Client: This site mixes greasy methionines and aromatic rings with charged and polar groups, spread over helices and loops. How does a nanobody cover the greasy parts while satisfying the polar ones?

The target is an rRNA adenine methyltransferase from Bacteroidota: MEFNQDNKVVQLCAAGMELEGQGKLIEANNRFEEAWNFASTDFEKFTAAHYMARQQKSILDKLNWDNTALKHALKINDDSIKETLPSLYLNIGKCYEDLSDFENAKINYKAAFSFSTYLPDNGYGNMIKAGINRALDRIN

The starting nanobody is: QVQLVESGGGLVQPGRSLRLSCAASGYISNIPDMAWYRQAPGKQRELVASIHILIGTYYADSVKGRFTISRDNGKNTVYLQMNSLKPEDTAVYYCNVQGTDYWGQGTQVTVSS

The predicted pose of the binder on its target:
Amino acid sequence: MEFNQDNKVVQLCAAGMELEGQGKLIEANNRFEEAWNFASTDFEKFTAAHYMARQQKSILDKLNWDNTALKHALKINDDSIKETLPSLYLNIGKCYEDLSDFENAKINYKAAFSFSTYLPDNGYGNMIKAGINRALDRIN
Amino acid sequence: QVQLVESGGGLVQPGRSLRLSCAASGYISNIPDMAWYRQAPGKQRELVASIHILIGTYYADSVKGRFTISRDNGKNTVYLQMNSLKPEDTAVYYCNVQGTDYWGQGTQVTVSS
């Protein structure tokens, strides 16, 4: 899947990523927040929520943003988004595991596994499958 | 600890191609977003391309259509294929695990006639 680089939310996220590379972390976070506030479509909200989650220092705040990203991803009527669901559920499960909520961690890791058939047969898909298997092994 | 090692830089003539590699080693607990940045002398580091696990690839306008970022099958390696190189592409290229302080040491790309 490729970004639509004419999209304003994508442009704001890219500006934030550039500021991160320059060590301007506060200004980068402002761009990601701007992207979230501008976002209107489910794809835009999914995208901006991912960047908001990535910048959180609190595991609980990261989890809340990852759940927001999942909510909007599930509303997207494009089969290509299904390729992202395993990694999104894996990230959410990891947040729950880090919070010592092992029951919800297990639920999300199993969801990631159930969607693993949508992963492409490539390096990305293989990396995600390996991550899911390691997570299931940790949690029993 | 994560270690990133870039390779593939060099001196080339305008219009030629190079392929950069970024090999990641060590323990990574999350599935990472990866990016290539570059820094020319006297300039700020700029984003060149990113490969985003949830939402795909991004390219700076200056390289779009000429550069391609990709991941290796089954390996923790990210590539930057750089075609139709121009003198303004001259820089040190760094790979980065986005949102972290994990950076490679950089690889020099020099495009000169």

Consultant: We can judge each mutation against the current lead, the best design so far. All structures and outcomes here are computed, not measured. Numbering runs sequentially along each chain, without an antibody scheme.

Client: The first round is Q98E, in CDR3, where the glutamine rests on target M17. What happens?

Consultant: A large predicted loss. The glutamate still touches M17 but sits near target E20, so charge repulsion is the likely cause.

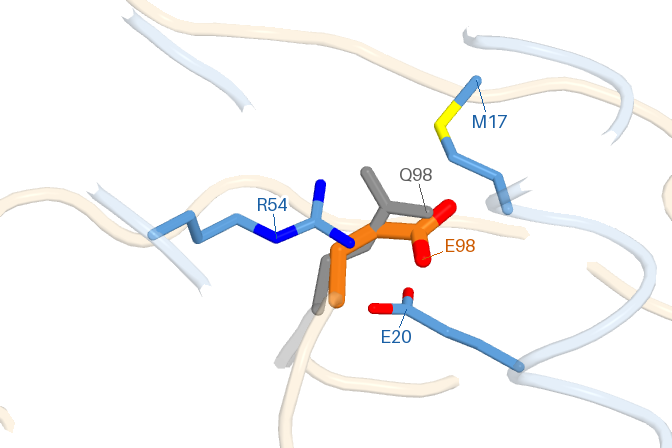
Q98E near target M17, E20 and R54, with the old side chain gray, the new one orange and target residues blue. Dashes in these pictures mark polar contacts in a single prediction; some don't hold up in repeat predictions, and the text doesn't count them.

Client: And Y58F, in CDR2? The tyrosine lies against target F3, Q5, V10 and A14.

Consultant: That gives a predicted loss. Phenylalanine keeps those contacts except V10. The hydroxyl may help seat the ring in this version of the loop.

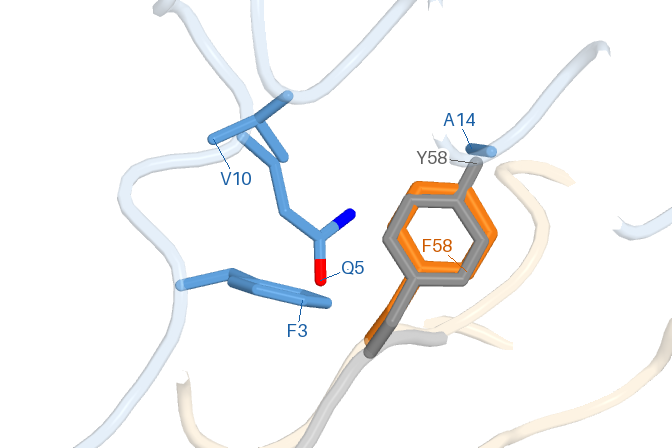
Y58F beside target F3, Q5, V10 and A14.

Client: What about L54Y/I55F/G56M, also in CDR2? The leucine touches target H50, S87 and L88, and the isoleucine target F3, F46, T47 and Y51. The glycine grazes target M1.

Consultant: A predicted gain makes this the current lead. Binder Y54 adds target F46, T84 and a hydrogen bond to N91. Binder F55 shifts to target E83, P120 and Y124 and pairs its backbone with M1, while binder M56 covers target M1, F3 and F43. Elsewhere, binder D33 gains a salt bridge to target R54. Fuller packing probably helps, though no single mutation can take the credit.

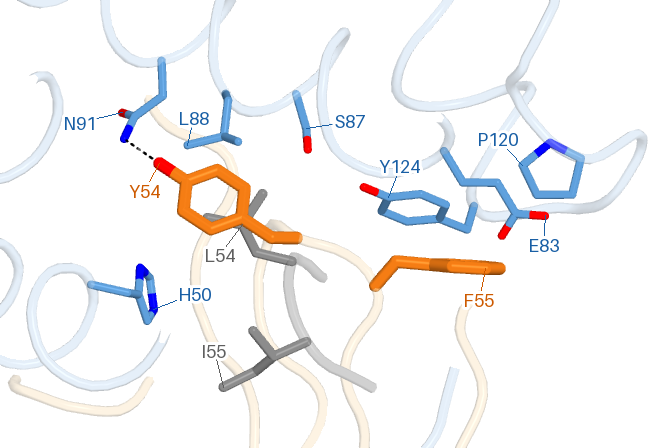
L54Y/I55F among target H50, E83, S87, L88, N91, P120 and Y124.

Client: How does Y54G/T57Q/Y58V fare? Binder Y54 has those new contacts, T57 pairs its backbone with target M1 and F3, and Y58 now covers target Q5, V10, A14 and M17.

Consultant: The predicted loss is large. Glycine only brushes target Y124, glutamine loses the backbone pairing, and valine touches target F3 and M17. Removing both rings probably hollows out the interface, but the effects cannot be separated.

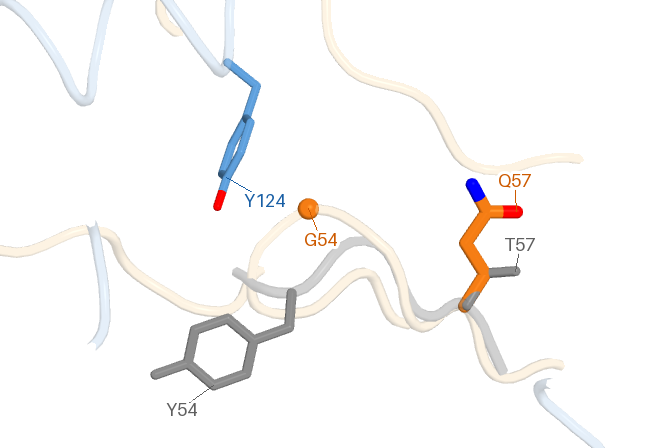
Y54G/T57Q near target Y124, with the old binder laid onto the new pose.

Client: And Y58N alone, on that same target patch from Q5 to M17?

Consultant: Another large predicted loss. Asparagine hydrogen-bonds to target Q5 but gives up the packing, suggesting that a small polar group cannot replace a ring on this mostly nonpolar surface.

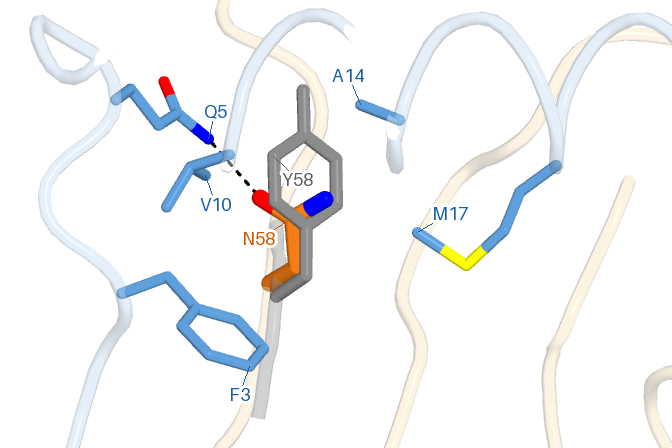
Y58N with target F3, Q5, V10, A14 and M17.

Client: What of S50I/Y58M/G99H? Besides the tyrosine, it replaces a CDR2 serine touching target M17 and a CDR3 glycine skimming target E20 and R54.

Consultant: It brings a large predicted loss. The model finds no reliable placement for the binder, so contacts cannot explain why.

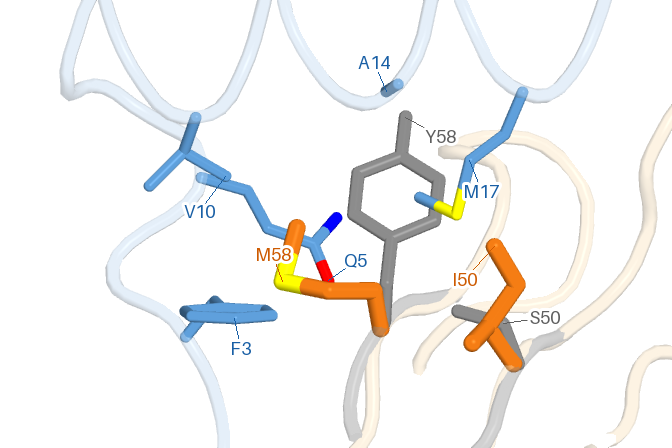
Y58M/S50I laid onto the earlier design's pose, near target F3, V10, A14 and M17.

Client: Next is Y54H. The tyrosine sits among target F46, H50, T84, S87 and L88 and hydrogen-bonds to N91.

Consultant: This is a predicted gain, and H54 joins F55 and M56 in the current lead. Histidine lets go of target N91, keeps the other neighbours and hydrogen-bonds to target S87. A compact polar ring may suit this partly polar pocket better.

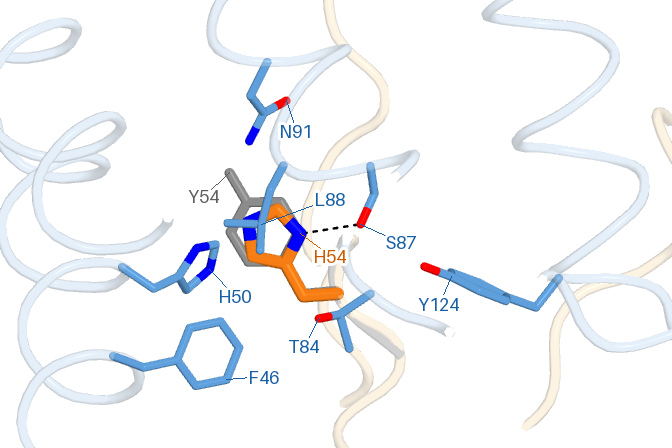
Y54H among target F46, H50, T84, S87, L88 and N91.

Client: What does Y58F do in this background, where the tyrosine covers target Q5, V10, A14 and M17?

Consultant: The prediction is essentially unchanged, and the current lead keeps tyrosine. Phenylalanine holds the same contacts, this time including V10, so the hydroxyl's value seems to depend on the surrounding loop.

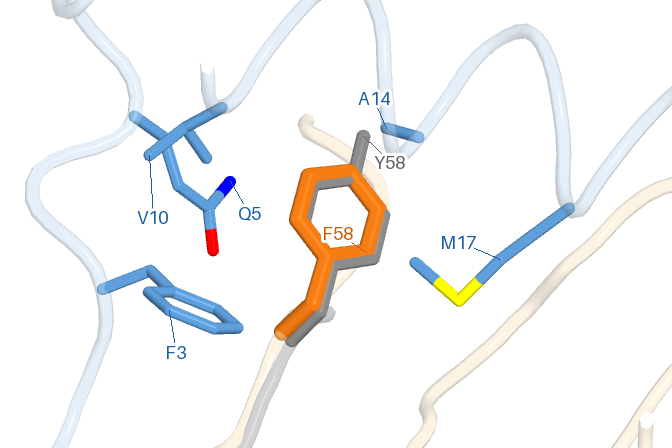
Y58F against target F3, Q5, V10, A14 and M17.

Client: And S29F/S50K/Y58N? Binder S29, in CDR1, grazes target K94, binder S50 now just brushes target M17, and the tyrosine covers its usual patch.

Consultant: A large loss is predicted, with no dependable structure to inspect. Y58N was costly alone and plausibly contributes here.

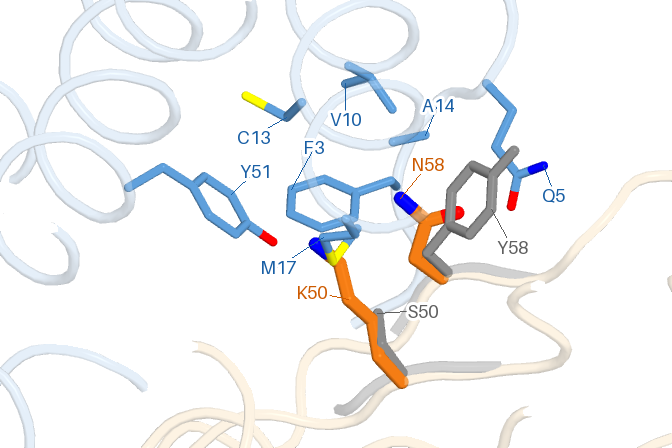
Y58N/S50K laid onto the earlier design's pose, near target Q5, A14, M17 and Y51.

Client: How about S50R/I53M/H54I? The serine is beside target M17, the isoleucine's backbone bonds to target S87 and Y124, and the histidine occupies the pocket by S87.

Consultant: Again the predicted loss is large and the binding geometry uncertain. Crowding by arginine or losing the histidine's hydrogen bond could matter, but both are guesses.

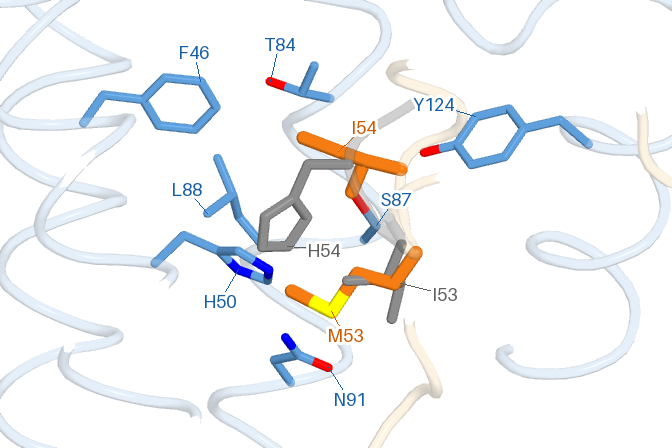
H54I/I53M laid onto the earlier design's pose, near target H50, S87, L88 and Y124.

Client: Then I31L/D33G/Y58S? In CDR1, the isoleucine touches target M127 and I128, and the aspartate bonds to target H50 and R54. The tyrosine sits as before.

Consultant: This round shows a large predicted loss and yields no trustworthy pose. Removing a salt-bridging carboxylate and a broad ring together may be responsible.

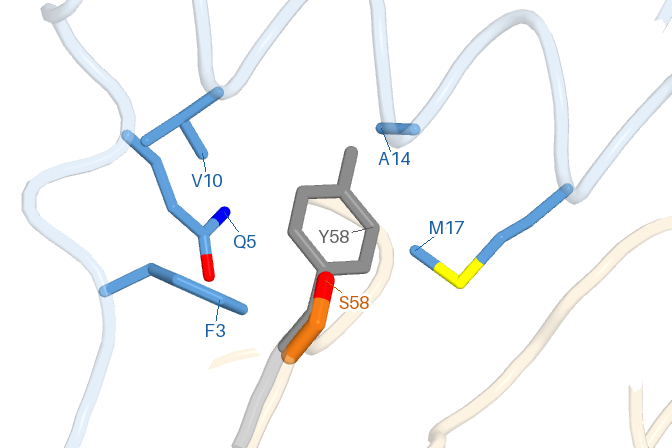
Y58S laid onto the earlier design's pose, near target Q5, V10, A14 and M17.

Client: What about H52N/F55R/Q98W? The histidine contacts target F3 and H50, the phenylalanine lies on target P120 and Y124, and the glutamine now hydrogen-bonds to target R54.

Consultant: It comes out about level in the prediction, so the current lead stays. Asparagine keeps target H50 and bonds to Y51. Arginine retains target P120 and Y124 and adds a salt bridge to E83, while tryptophan leans on target R54. New contacts may simply offset lost ones.

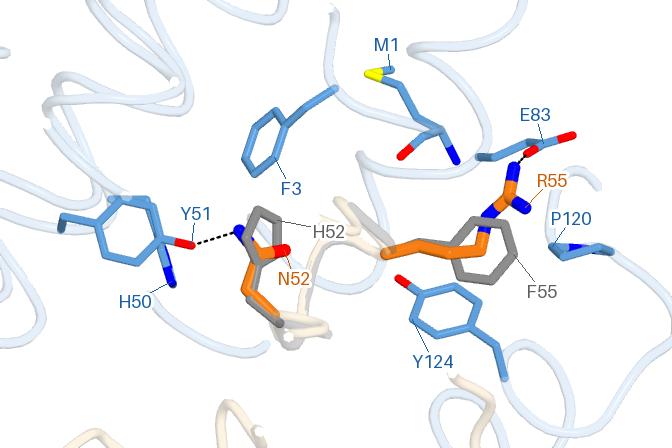
F55R/H52N with target F3, H50, Y51, E83, P120 and Y124.

Client: And D33N/I53V/Y59S? The aspartate engages target H50 and R54, and the isoleucine target S87 and Y124. This CDR2 tyrosine touches target E2, with a backbone bond to Q5.

Consultant: The result is a large predicted loss. Asparagine keeps the bond to target H50 but loses the salt bridge, and serine leaves target E2. Both V53 and H54 of the binder lose target S87. The missing charge and a shifted CDR2 could each contribute.

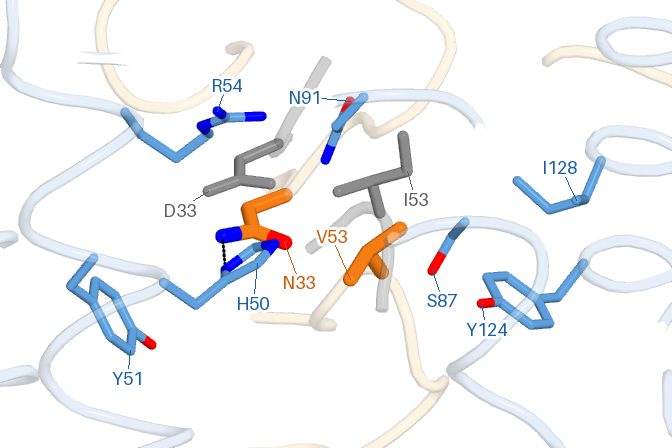
I53V/D33N near target H50, R54, S87 and Y124.

Client: How does S29V/H52G/Y58E do? The serine skims target K94, the histidine meets target F3 and H50, and the tyrosine covers the patch around target A14.

Consultant: It takes a large predicted loss, and its placement is unresolved. Putting a charge on that patch may be part of the cost.

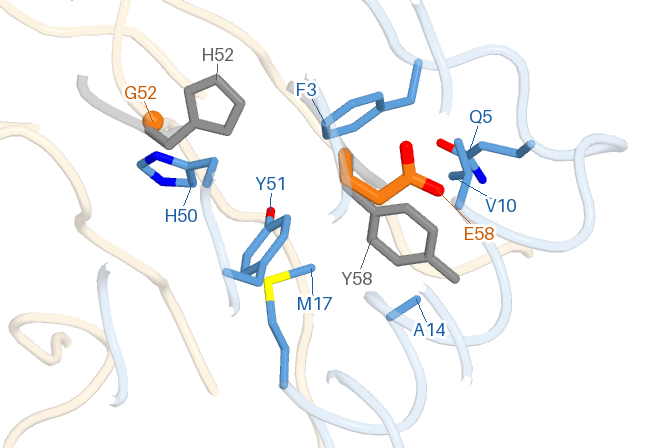
Y58E/H52G laid onto the earlier design's pose, near target F3, A14, M17 and H50.

Client: And Y58K alone, replacing the ring on target Q5, V10, A14 and M17?

Consultant: That single mutation causes a large predicted loss. No credible pose emerges, but a flexible, charged chain is probably a poor substitute for a flat ring.

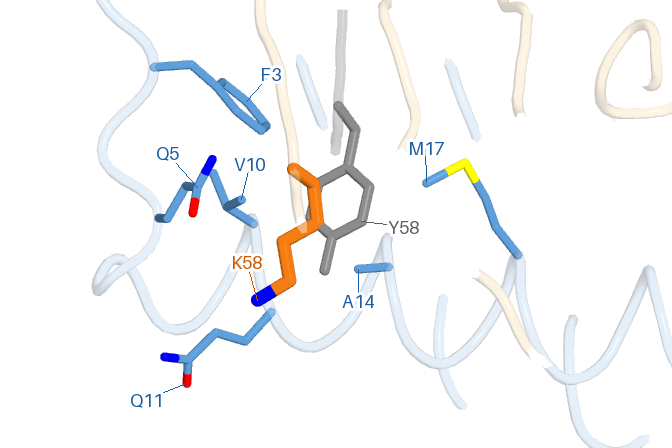
Y58K beside target Q5, V10, Q11, A14 and M17.

Client: What about S50Y, where the serine hardly reaches target M17?

Consultant: A large predicted loss. Tyrosine contacts target F3, M17 and Y51 and hydrogen-bonds to Y51. However, binder Y58 loses target M17, and binder D33 loses its salt bridge to target R54. The added bulk seems to displace more valuable interactions.

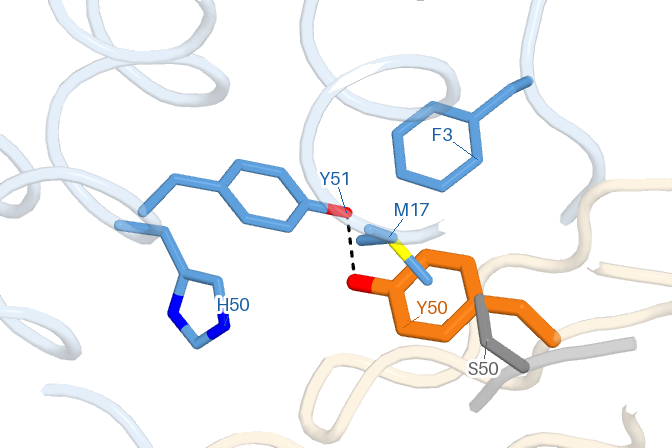
S50Y among target F3, M17, H50 and Y51.

Client: Which design is best overall?

Consultant: The one carrying L54H/I55F/G56M, a large predicted gain over the start with a confidently modelled interface: QVQLVESGGGLVQPGRSLRLSCAASGYISNIPDMAWYRQAPGKQRELVASIHIHFMTYYADSVKGRFTISRDNGKNTVYLQMNSLKPEDTAVYYCNVQGTDYWGQGTQVTVSS

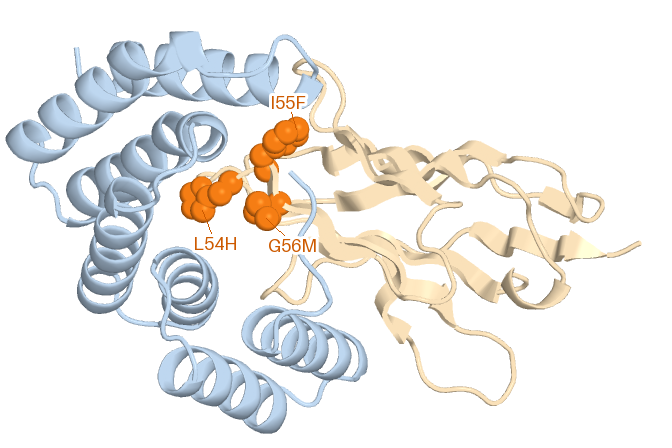
The whole final complex, target pale blue and binder pale orange, with side chains that differ from the start as orange spheres.

Client: So what does this target want from a binder?

Consultant: The predictions favor an interface centred on CDR2. They prefer an aromatic ring at binder position 58 over target V10, A14 and M17, and a compact hydrogen-bonding ring at 54 beside target S87. Binder F55 and M56 add nonpolar cover, though they arrive together and 55 accepts arginine in one combination. Keeping binder D33 paired with target R54 also looks favorable, as does preserving the backbone bonds of binder I53, T57 and Y59. Framework Y37 and L47 cover target M17, but their importance is untested.

The predictions argue against small or charged residues at binder 58, bulk at 50, and an acid at 98 near target E20.